The target is a DUF1934 domain-containing protein from a Halanaerobiaceae bacterium.

Target sequence: MKRKIALSIRNEQDFGQDNTDLLEYKTVAFLYKKNEQYYILYPDENYNGARTYIKIQPEEESIIIYRYEPELQQSFRSGRTTTGRLETPYGIFNLEIDTRSLEIDLDKGELVLRYRLYLEGKYICLNYLKISWDIL

Starting nanobody, numbered sequentially along its chain: QVQLVESGGGLVQSGDSLRLSCTASGRPVSSLLMGWYRQAPGKRRELVADIIVGDITNYADSVKGRFTISRDNTKDTVYLQMNSLKPEDTAVYYCNAKDYFSTREYWGKGTQVTVSS

A model of the two together, with the target as the first chain:
């Protein structure tokens, strides 16, 4: 089942000492349901519209965000630290993602994540990520 | 919002050394891809050196062995040590910062380096 959606992405990054940054956009995307899993296919407007998907596994309390090129893989599991990948001109860097909270509300069309992000073992920031959508 | 302020430029003679500094505010330098670019009159802006997470460095061929990029994360400062300066190194040097997860990019206003014969 493919459904056209209005997708809203808002990520507030907290670097400590009142240093914050906001990455926010709205785009048109497509929502797929396959078995008990949901996929959102969208252009990442923070990266020139790069082809990206969100995989939502509500029973596993798990989300994956994957951008095809340049590659970015972020895995989120409630209350766990997971590994990921970030492609750069200097090669592929390892991510670690410490998911502090993960809320999936498919009836509202909303994902709310709070996670700590590490790049090559170095702490980067705390992220407050809200992903929401409306059926078009 | 990230702001970058360069310092340390000046007029020097061939063979001299200079150290440039770039102090960042708004985000820790450890969270950014930091680099130095330069632009000579009538030429395109070119990468000189950059430094990424884990202190991995990359240099333009024209400066390898003479220039060293480094950073002090506790001072949010990136350095460019320029040794054995040549007149060809004369340019405005710009500090640059790139986000790892988006195309967002930040530039300083630049600092002039002039190397006389």
């Amino acid at each position: 089942m493919k459904r056209k959606i209005a997708l809203s992405i808002r990520n507030e990054q907290d670097f400590g000492q009142d240093n914050t940054d906001l990455l926010e956009y709205k785009t048109v995307a497509f929502l797929y349901k396959k078995n008990e899993q949901y996929y959102i296919l969208y252009p990442d407007e923070n990266y020139n519209g790069a082809r990206t998907y969100i995989k939502i596994q509500p029973e596993e309390e798990s989300i994956i965000i994957y951008r095809y090129e340049p590659e970015l893989q972020q895995s989120f599991r409630s209350g766990r630290t997971t590994t990921g990948r970030l492609e750069t001109p200097y090669g592929i860097f390892n991510l670690e993602i410490d998911t502090r909270s993960l809320e999936i509300d498919l009836d509202k069309g909303e994902l709310v994540l709070r996670y700590r992000l590490y790049l090559e073992g170095k702490y980067i920031c705390l992220n407050y990520l809200k992903i929401s959508w409306d059926i078009l | 919002q990230v702001q970058l302020v360069e310092s340390g430029g000046g007029l020097v003679q061939s063979g001299d050394s200079l150290r440039l500094s770039c102090t960042a505010s708004g985000r820790p330098v450890s969270s950014l891809l930091m680099g130095w670019y330069r632009q000579a009159p009538g030429k395109r802006r070119e990468l000189v050196a950059d430094i990424i997470v884990g202190d991995i460095t990359n240099y333009a061929d024209s400066v390898k062995g003479r220039f060293t990029i480094s950073r002090d994360n506790t001072k949010d400062t990136v350095y460019l040590q320029m040794n054995s300066l040549k007149p060809e190194d004369t340019a405005v040097y710009y500090c640059n910062a790139k986000d790892y997860f988006s195309t967002r990019e930040y530039w300083g206003k630049g600092t002039q380096v002039t190397v006389s014969s």

All structures and binding effects described here are predicted by computation, not measured.

## Design 1

The binder, our first reference, receives Arg27Glu+Leu33Trp+Asp50Leu+Thr103Tyr. Arg27 in CDR1 touches target Phe15 and forms a salt bridge with Asp21. Leu33 and CDR2's Asp50 meet target Tyr90, Asp50 with a hydrogen bond. Thr103 in CDR3 bonds backbone to backbone with target Asn46 and touches Tyr47.

The effect on binding is a probable large impairment, and no reliable pose emerges. Charge repulsion, crowding or a lost hydrogen bond could each contribute.

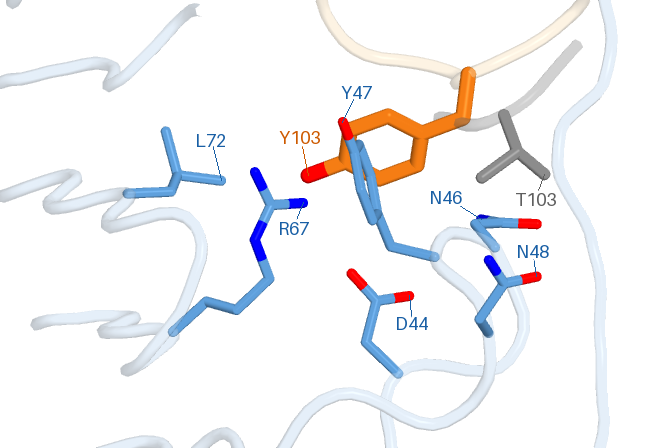
Thr103Tyr overlaid on the reference pose near target Asn46 and Tyr47, with the old side chain gray, the new one orange and target residues blue. Each close-up shows one of several predicted models, with close polar atoms joined by dashes; the text counts only contacts that most of the models share.

## Design 2

In Ser31Gly+Val53Pro, the original CDR1 serine touches target Phe15, while the CDR2 valine nestles among target Phe93, Leu119, Glu120 and Lys122.

Affinity probably sinks far below the reference. The model cannot place this binder confidently. Glycine removes a side chain and proline restricts the backbone, so either may disturb its loop.

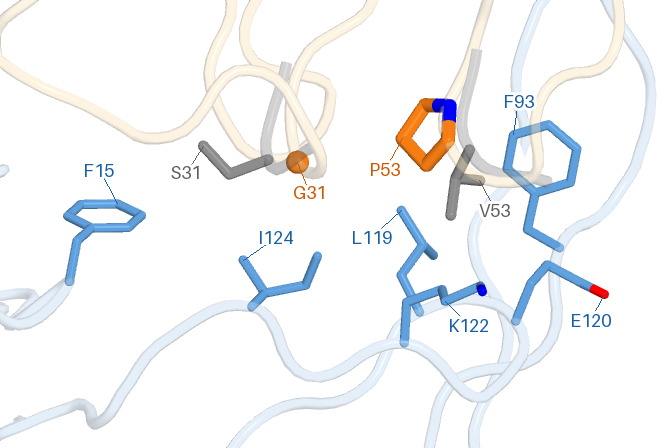
Ser31Gly+Val53Pro overlaid on the reference pose near target Phe15, Phe93 and Leu119.

## Design 3

Next comes Ser31Thr+Asp50Thr+Asn58Asp+Tyr100Ile. Ser31 touches target Phe15, CDR2's Asp50 and Asn58 meet target Tyr90, and CDR3's Tyr100 rests on target Leu119.

The predicted effect on binding is unfavorable. Thr31 and Ile100 reach target Ile124, but Thr50 lacks the hydrogen bond to Tyr90 and Asp58 loses steady contact. Binder Phe101 also leaves target Leu72 and Leu86. These losses may outweigh the gains.

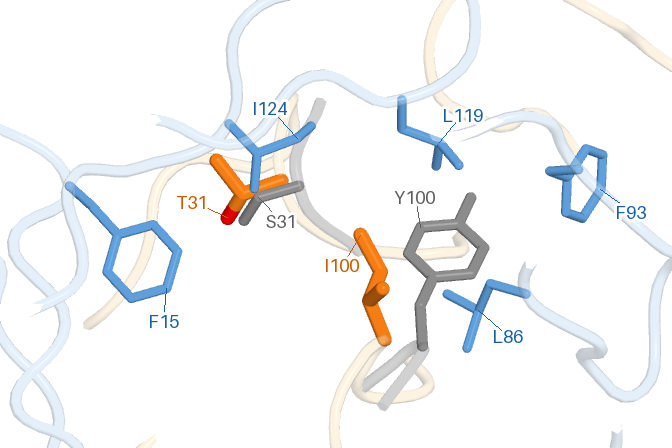
Tyr100Ile+Ser31Thr with target Phe15, Leu119 and Ile124.

## Design 4

Gly26Ser+Arg27Ile changes neighbors in CDR1. Gly26 grazes target Asn19, and Arg27 engages target Phe15 and Asp21.

A large impairment is probable, with no dependable pose. Isoleucine lacks arginine's reach and charge, which could matter beside an aspartate, though the swaps are not separated here.

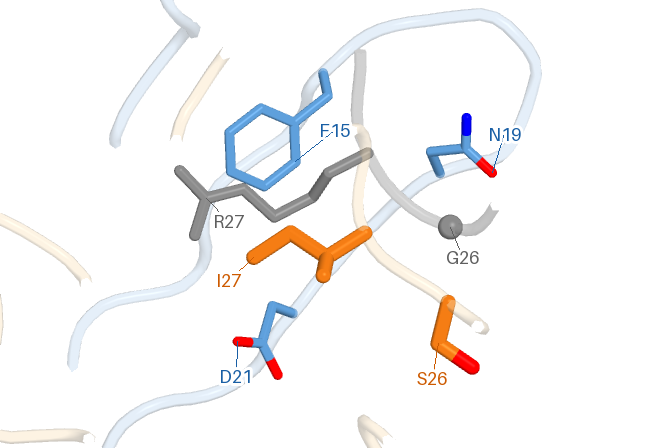
Gly26Ser+Arg27Ile with target Phe15, Asn19 and Asp21.

## Design 5

Asn58Tyr replaces a CDR2 asparagine that lies against target Tyr90.

Affinity probably rises above the reference. Tyr58 keeps that contact and adds a hydrogen bond to Tyr90's backbone. A broad ring with a polar tip seems to suit this aromatic loop residue. This design becomes the reference.

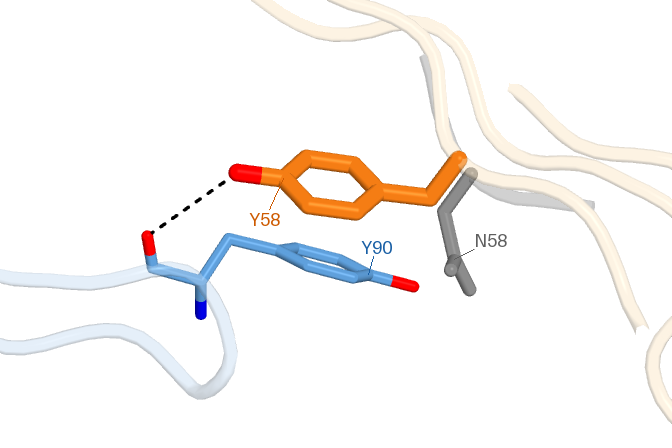
Asn58Tyr with target Tyr90.

## Design 6

In Gly26Asn+Ser30Gln+Ser31Lys+Tyr58Ser, the original CDR1 residues graze target Asn19, brush Ile124 and touch Phe15, respectively. Tyr58 holds target Tyr90.

The computed effect on binding is strongly unfavorable, and the pose is unresolved. Serine gives up the helpful ring at 58, and the longer CDR1 side chains may fit poorly against a hydrophobic surface.

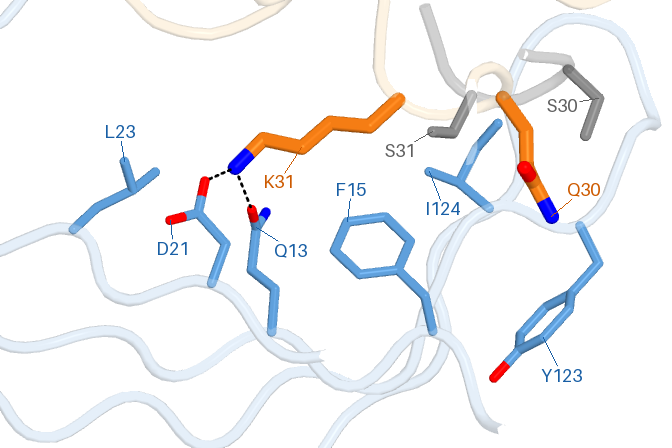
Ser31Lys+Ser30Gln with target Phe15, Tyr123 and Ile124.

## Design 7

Ser30Tyr enlarges a CDR1 residue that only skims target Ile124.

For binding, this is a probable wash. The ring now lies against Ile124, so there appears to be room for it, but added contact need not bring added affinity. The reference stays.

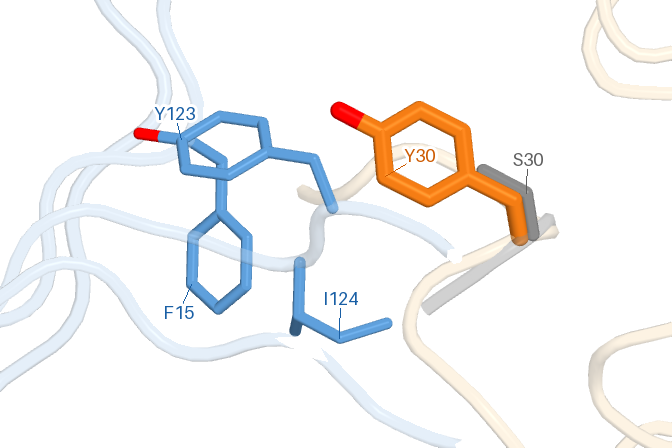
Ser30Tyr with target Phe15, Tyr123 and Ile124.

## Design 8

Gly54Leu+Tyr58Asn+Tyr100Phe+Thr103Ser spans CDR2 and CDR3. Gly54 has no lasting contact, Tyr58 holds target Tyr90, Tyr100 covers target Leu86 and Leu119, and Thr103 meets target Asn46 and Tyr47.

Affinity probably falls far below the reference. Phe100 and Ser103 preserve their contacts, and Ser103 adds hydrogen bonds. Leu54 reaches target Glu120 and Lys122, while binder Val53 loses Glu120. Reverting position 58 likely costs something, and leucine may strain the loop, but the contacts do not explain so large a drop.

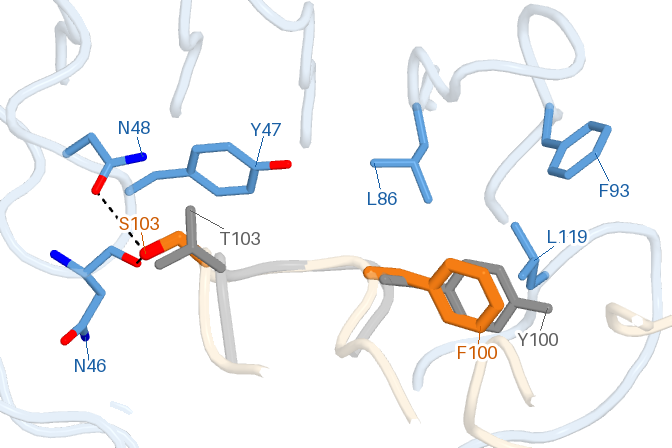
Thr103Ser+Tyr100Phe with target Asn46, Tyr47, Leu86 and Leu119.

## Design 9

Arg27Ser+Ser30Tyr+Tyr58Val+Ser102Phe alters residues that touch target Phe15, Ile124 (faintly), Tyr90 and Asn46, respectively.

The swaps are a probable severe impairment, leaving no trustworthy pose. Tyr30 is tolerated alone, so suspicion falls on shortening residues 27 and 58 or adding bulk at 102 in CDR3.

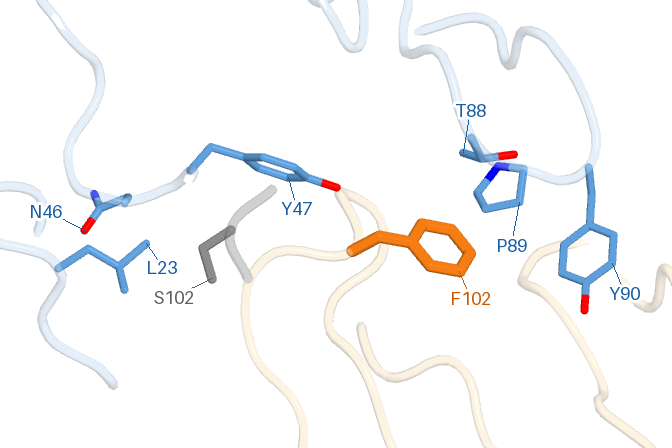
Ser102Phe overlaid on the reference pose near target Leu23, Asn46 and Tyr47.

## Design 10

In Ser31Pro+Tyr106Phe, the original serine touches target Phe15 and the CDR3 tyrosine just brushes target Asp21.

Affinity probably sinks well below the reference. Neither new residue keeps steady contact, and binder Arg104 loses its hydrogen bond to target Leu22's backbone. Proline may reshape CDR1, although the missing tyrosine hydroxyl could also matter.

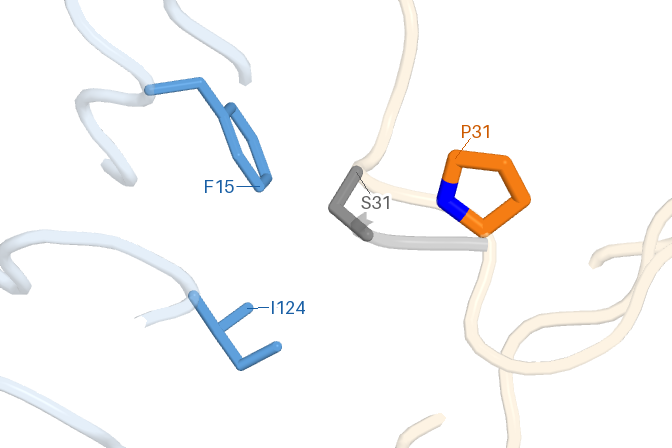
Ser31Pro with target Phe15 and Ile124.

## Design 11

Ser31Asn+Ile52Lys+Phe101Trp+Ser102Asn involves all three loops. Ser31 meets target Phe15, Ile52 meets Phe93 and Ser102 meets Asn46. Binder Phe101 sits among target Leu72, Leu86, Leu95 and Leu117.

The predicted effect on binding is very unfavorable, with no convincing pose. Lysine brings charge to a hydrophobic contact and tryptophan may overfill the leucine pocket, but neither is tested alone.

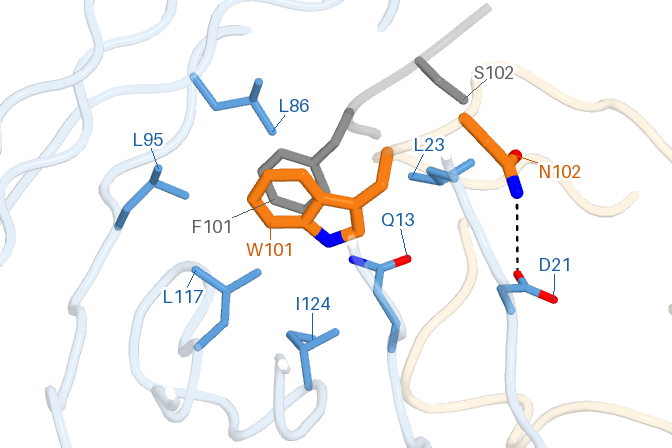
Phe101Trp+Ser102Asn with target Leu23, Leu86, Leu95 and Leu117.

## Design 12

Ser31Thr+Thr103Pro replaces the serine on target Phe15 and the threonine that bonds to target Asn46's backbone and touches Tyr47.

This pair is a probable improvement. Thr31 spans Phe15 and target Ile124, plausibly through its extra methyl group. Pro103 cannot donate a backbone hydrogen bond but rests against Asn46 and Tyr47, while binder Ser102 shifts to touch target Leu23 and bond with Tyr47. The credit cannot be divided, and both swaps enter the reference.

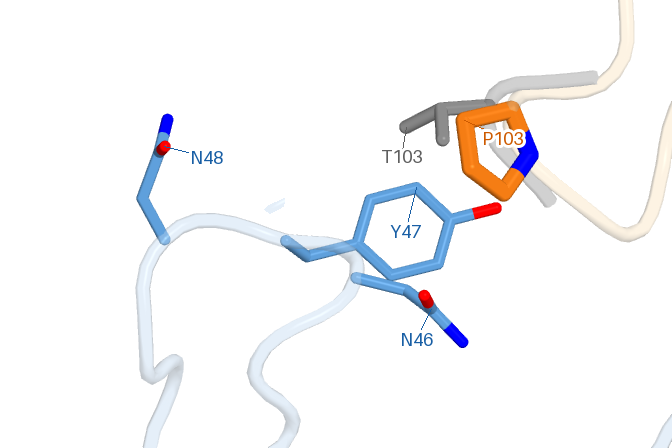
Thr103Pro with target Asn46, Tyr47 and Asn48.

## Design 13

In Arg27Tyr+Ile52Leu+Tyr58Ala+Phe101Tyr, the first three original residues touch target Phe15, Phe93 and Tyr90, respectively. Phe101 lies among target Leu86, Leu95 and Leu117.

Affinity probably drops far below the reference, and the pose is uncertain. Removing the ring at 58 and putting a hydroxyl among leucines are both plausible costs.

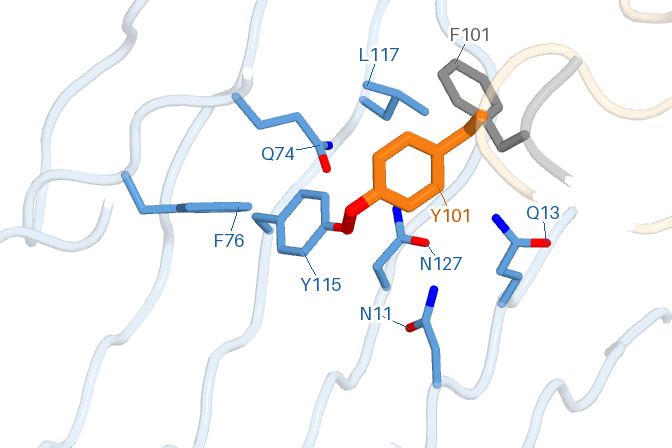
Phe101Tyr with target Gln74, Phe76, Tyr115 and Leu117.

## Design 14

Gly26Ser changes the CDR1 glycine that grazes target Asn19.

The predicted effect on binding is about null, so the reference stays. Serine also only grazes Asn19, and binder Asp99 now lies near the like-charged target Asp21. This tolerance suggests that Arg27Ile was the costly swap in design 4.

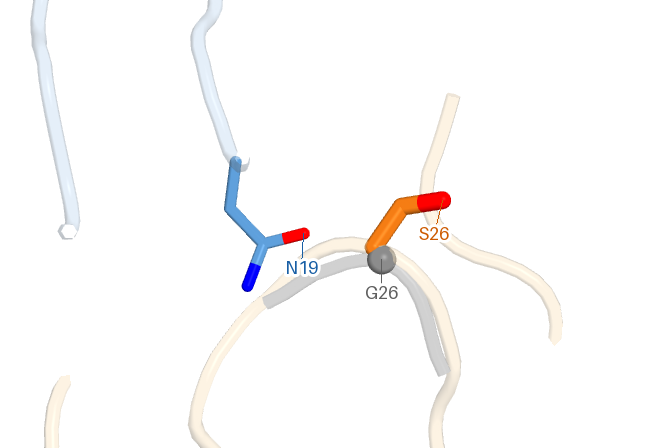
Gly26Ser with target Asn19.

## Design 15

In Ser30Tyr+Arg104Lys, the original serine skims target Ile124. The CDR3 arginine forms a salt bridge with target Asp21, bonds to Leu22's backbone and lies against Leu23.

Impairment is the probable result. Lys104 keeps the polar contacts but loses Leu23, and Tyr30 merely brushes target Tyr123. Since Ser30Tyr was neutral earlier, lysine is the likelier cause, perhaps because it lacks arginine's broad, flat tip.

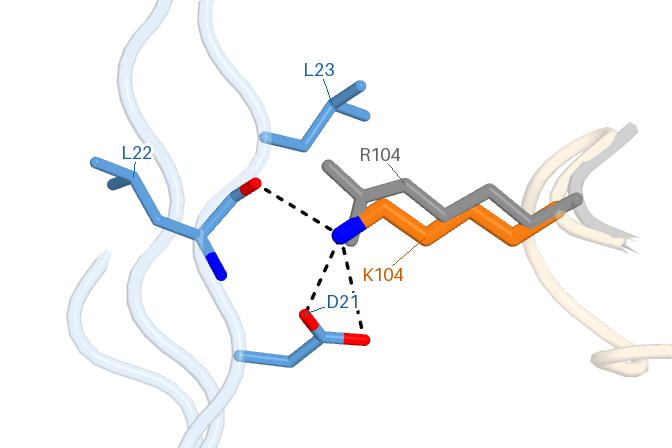
Arg104Lys with target Asp21, Leu22 and Leu23.

## Design 16

Tyr100Ala trims the CDR3 ring that rests on target Leu119.

Affinity probably sinks far below the reference, and no reliable pose remains. This lone swap suggests the ring is an anchor, covering hydrophobic surface that alanine cannot reach.

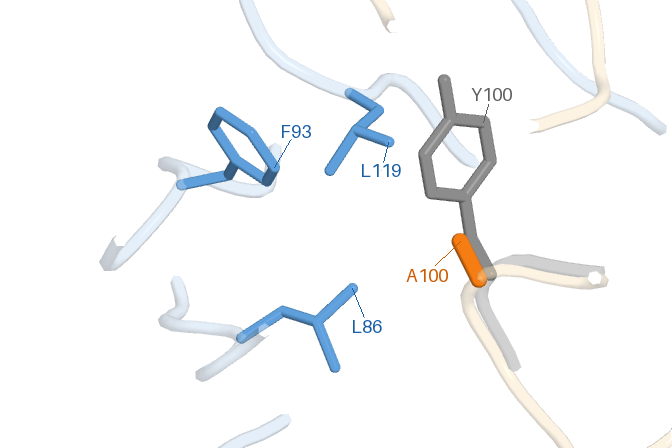
Tyr100Ala with target Leu86, Phe93 and Leu119.

## Design 17

In Ser30Tyr+Ile52Val+Ser102Thr+Pro103Thr, Ser30 skims target Ile124 and Ile52 touches target Phe93. Ser102 meets target Leu23 and Tyr47, and Pro103 rests on target Asn46 and Tyr47.

The predicted effect on binding is favorable. Tyr30 bonds to target Tyr123's backbone, Val52 touches both Tyr90 and Phe93, Thr102 meets Asn46, and Thr103 restores the backbone pairing with Asn46. Binder Tyr100 adds target Phe93, while Phe101 regains target Leu72 and bonds through its backbone to Arg67. CDR3 may be better seated, though no single swap can claim the gain. All four are kept.

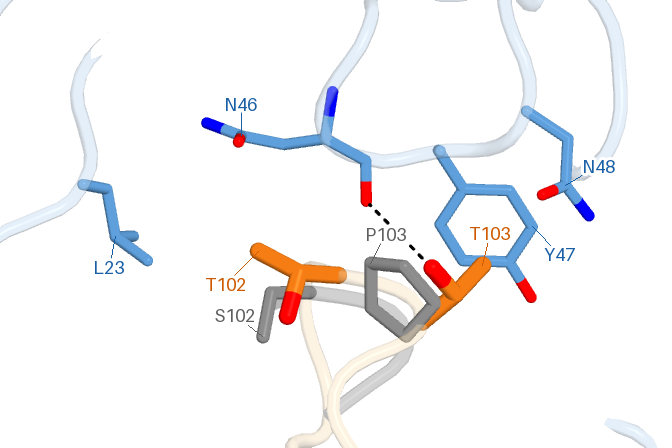
Pro103Thr+Ser102Thr with target Leu23, Asn46, Tyr47 and Asn48.

## What the predictions favor

Design 17 is the best overall, predicted to bind far better than the start, with a confidently modelled interface. Its net change is Ser30Tyr+Ser31Thr+Ile52Val+Asn58Tyr+Ser102Thr.

Final sequence: QVQLVESGGGLVQSGDSLRLSCTASGRPVYTLLMGWYRQAPGKRRELVADIVVGDITYYADSVKGRFTISRDNTKDTVYLQMNSLKPEDTAVYYCNAKDYFTTREYWGKGTQVTVSS

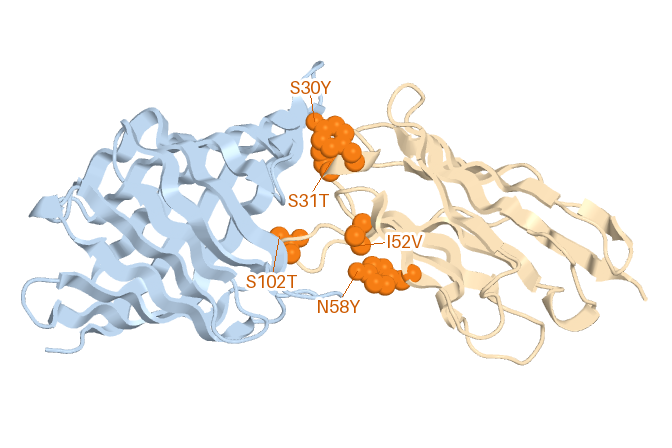
The final complex, with the target pale blue, the binder pale orange and side chains that differ from the start as orange spheres.

The predictions favor an aromatic core in CDR3, with binder Tyr100 over target Leu86, Phe93 and Leu119, and Phe101 in the leucine pocket. Beside it, threonines at 102 and 103 suit the target's Asn46 loop, and Arg104 supplies both charge for target Asp21 and packing for Leu23.

Around target Tyr90 and Phe93, they favor tyrosine at binder position 58, the hydrogen-bonding Asp50, and aliphatic residues at 33, 52 and 53. In CDR1, Arg27, Pro28 and a compact Thr31 cover target Phe15, while positions 26 and 30 are more forgiving.

Avoid shrinking Tyr100 to alanine or giving up Tyr58. Evidence from combined swaps also counsels against replacing Arg27, Phe101 or Arg104, putting proline at 31 or 53, or bringing charge into the hydrophobic contacts.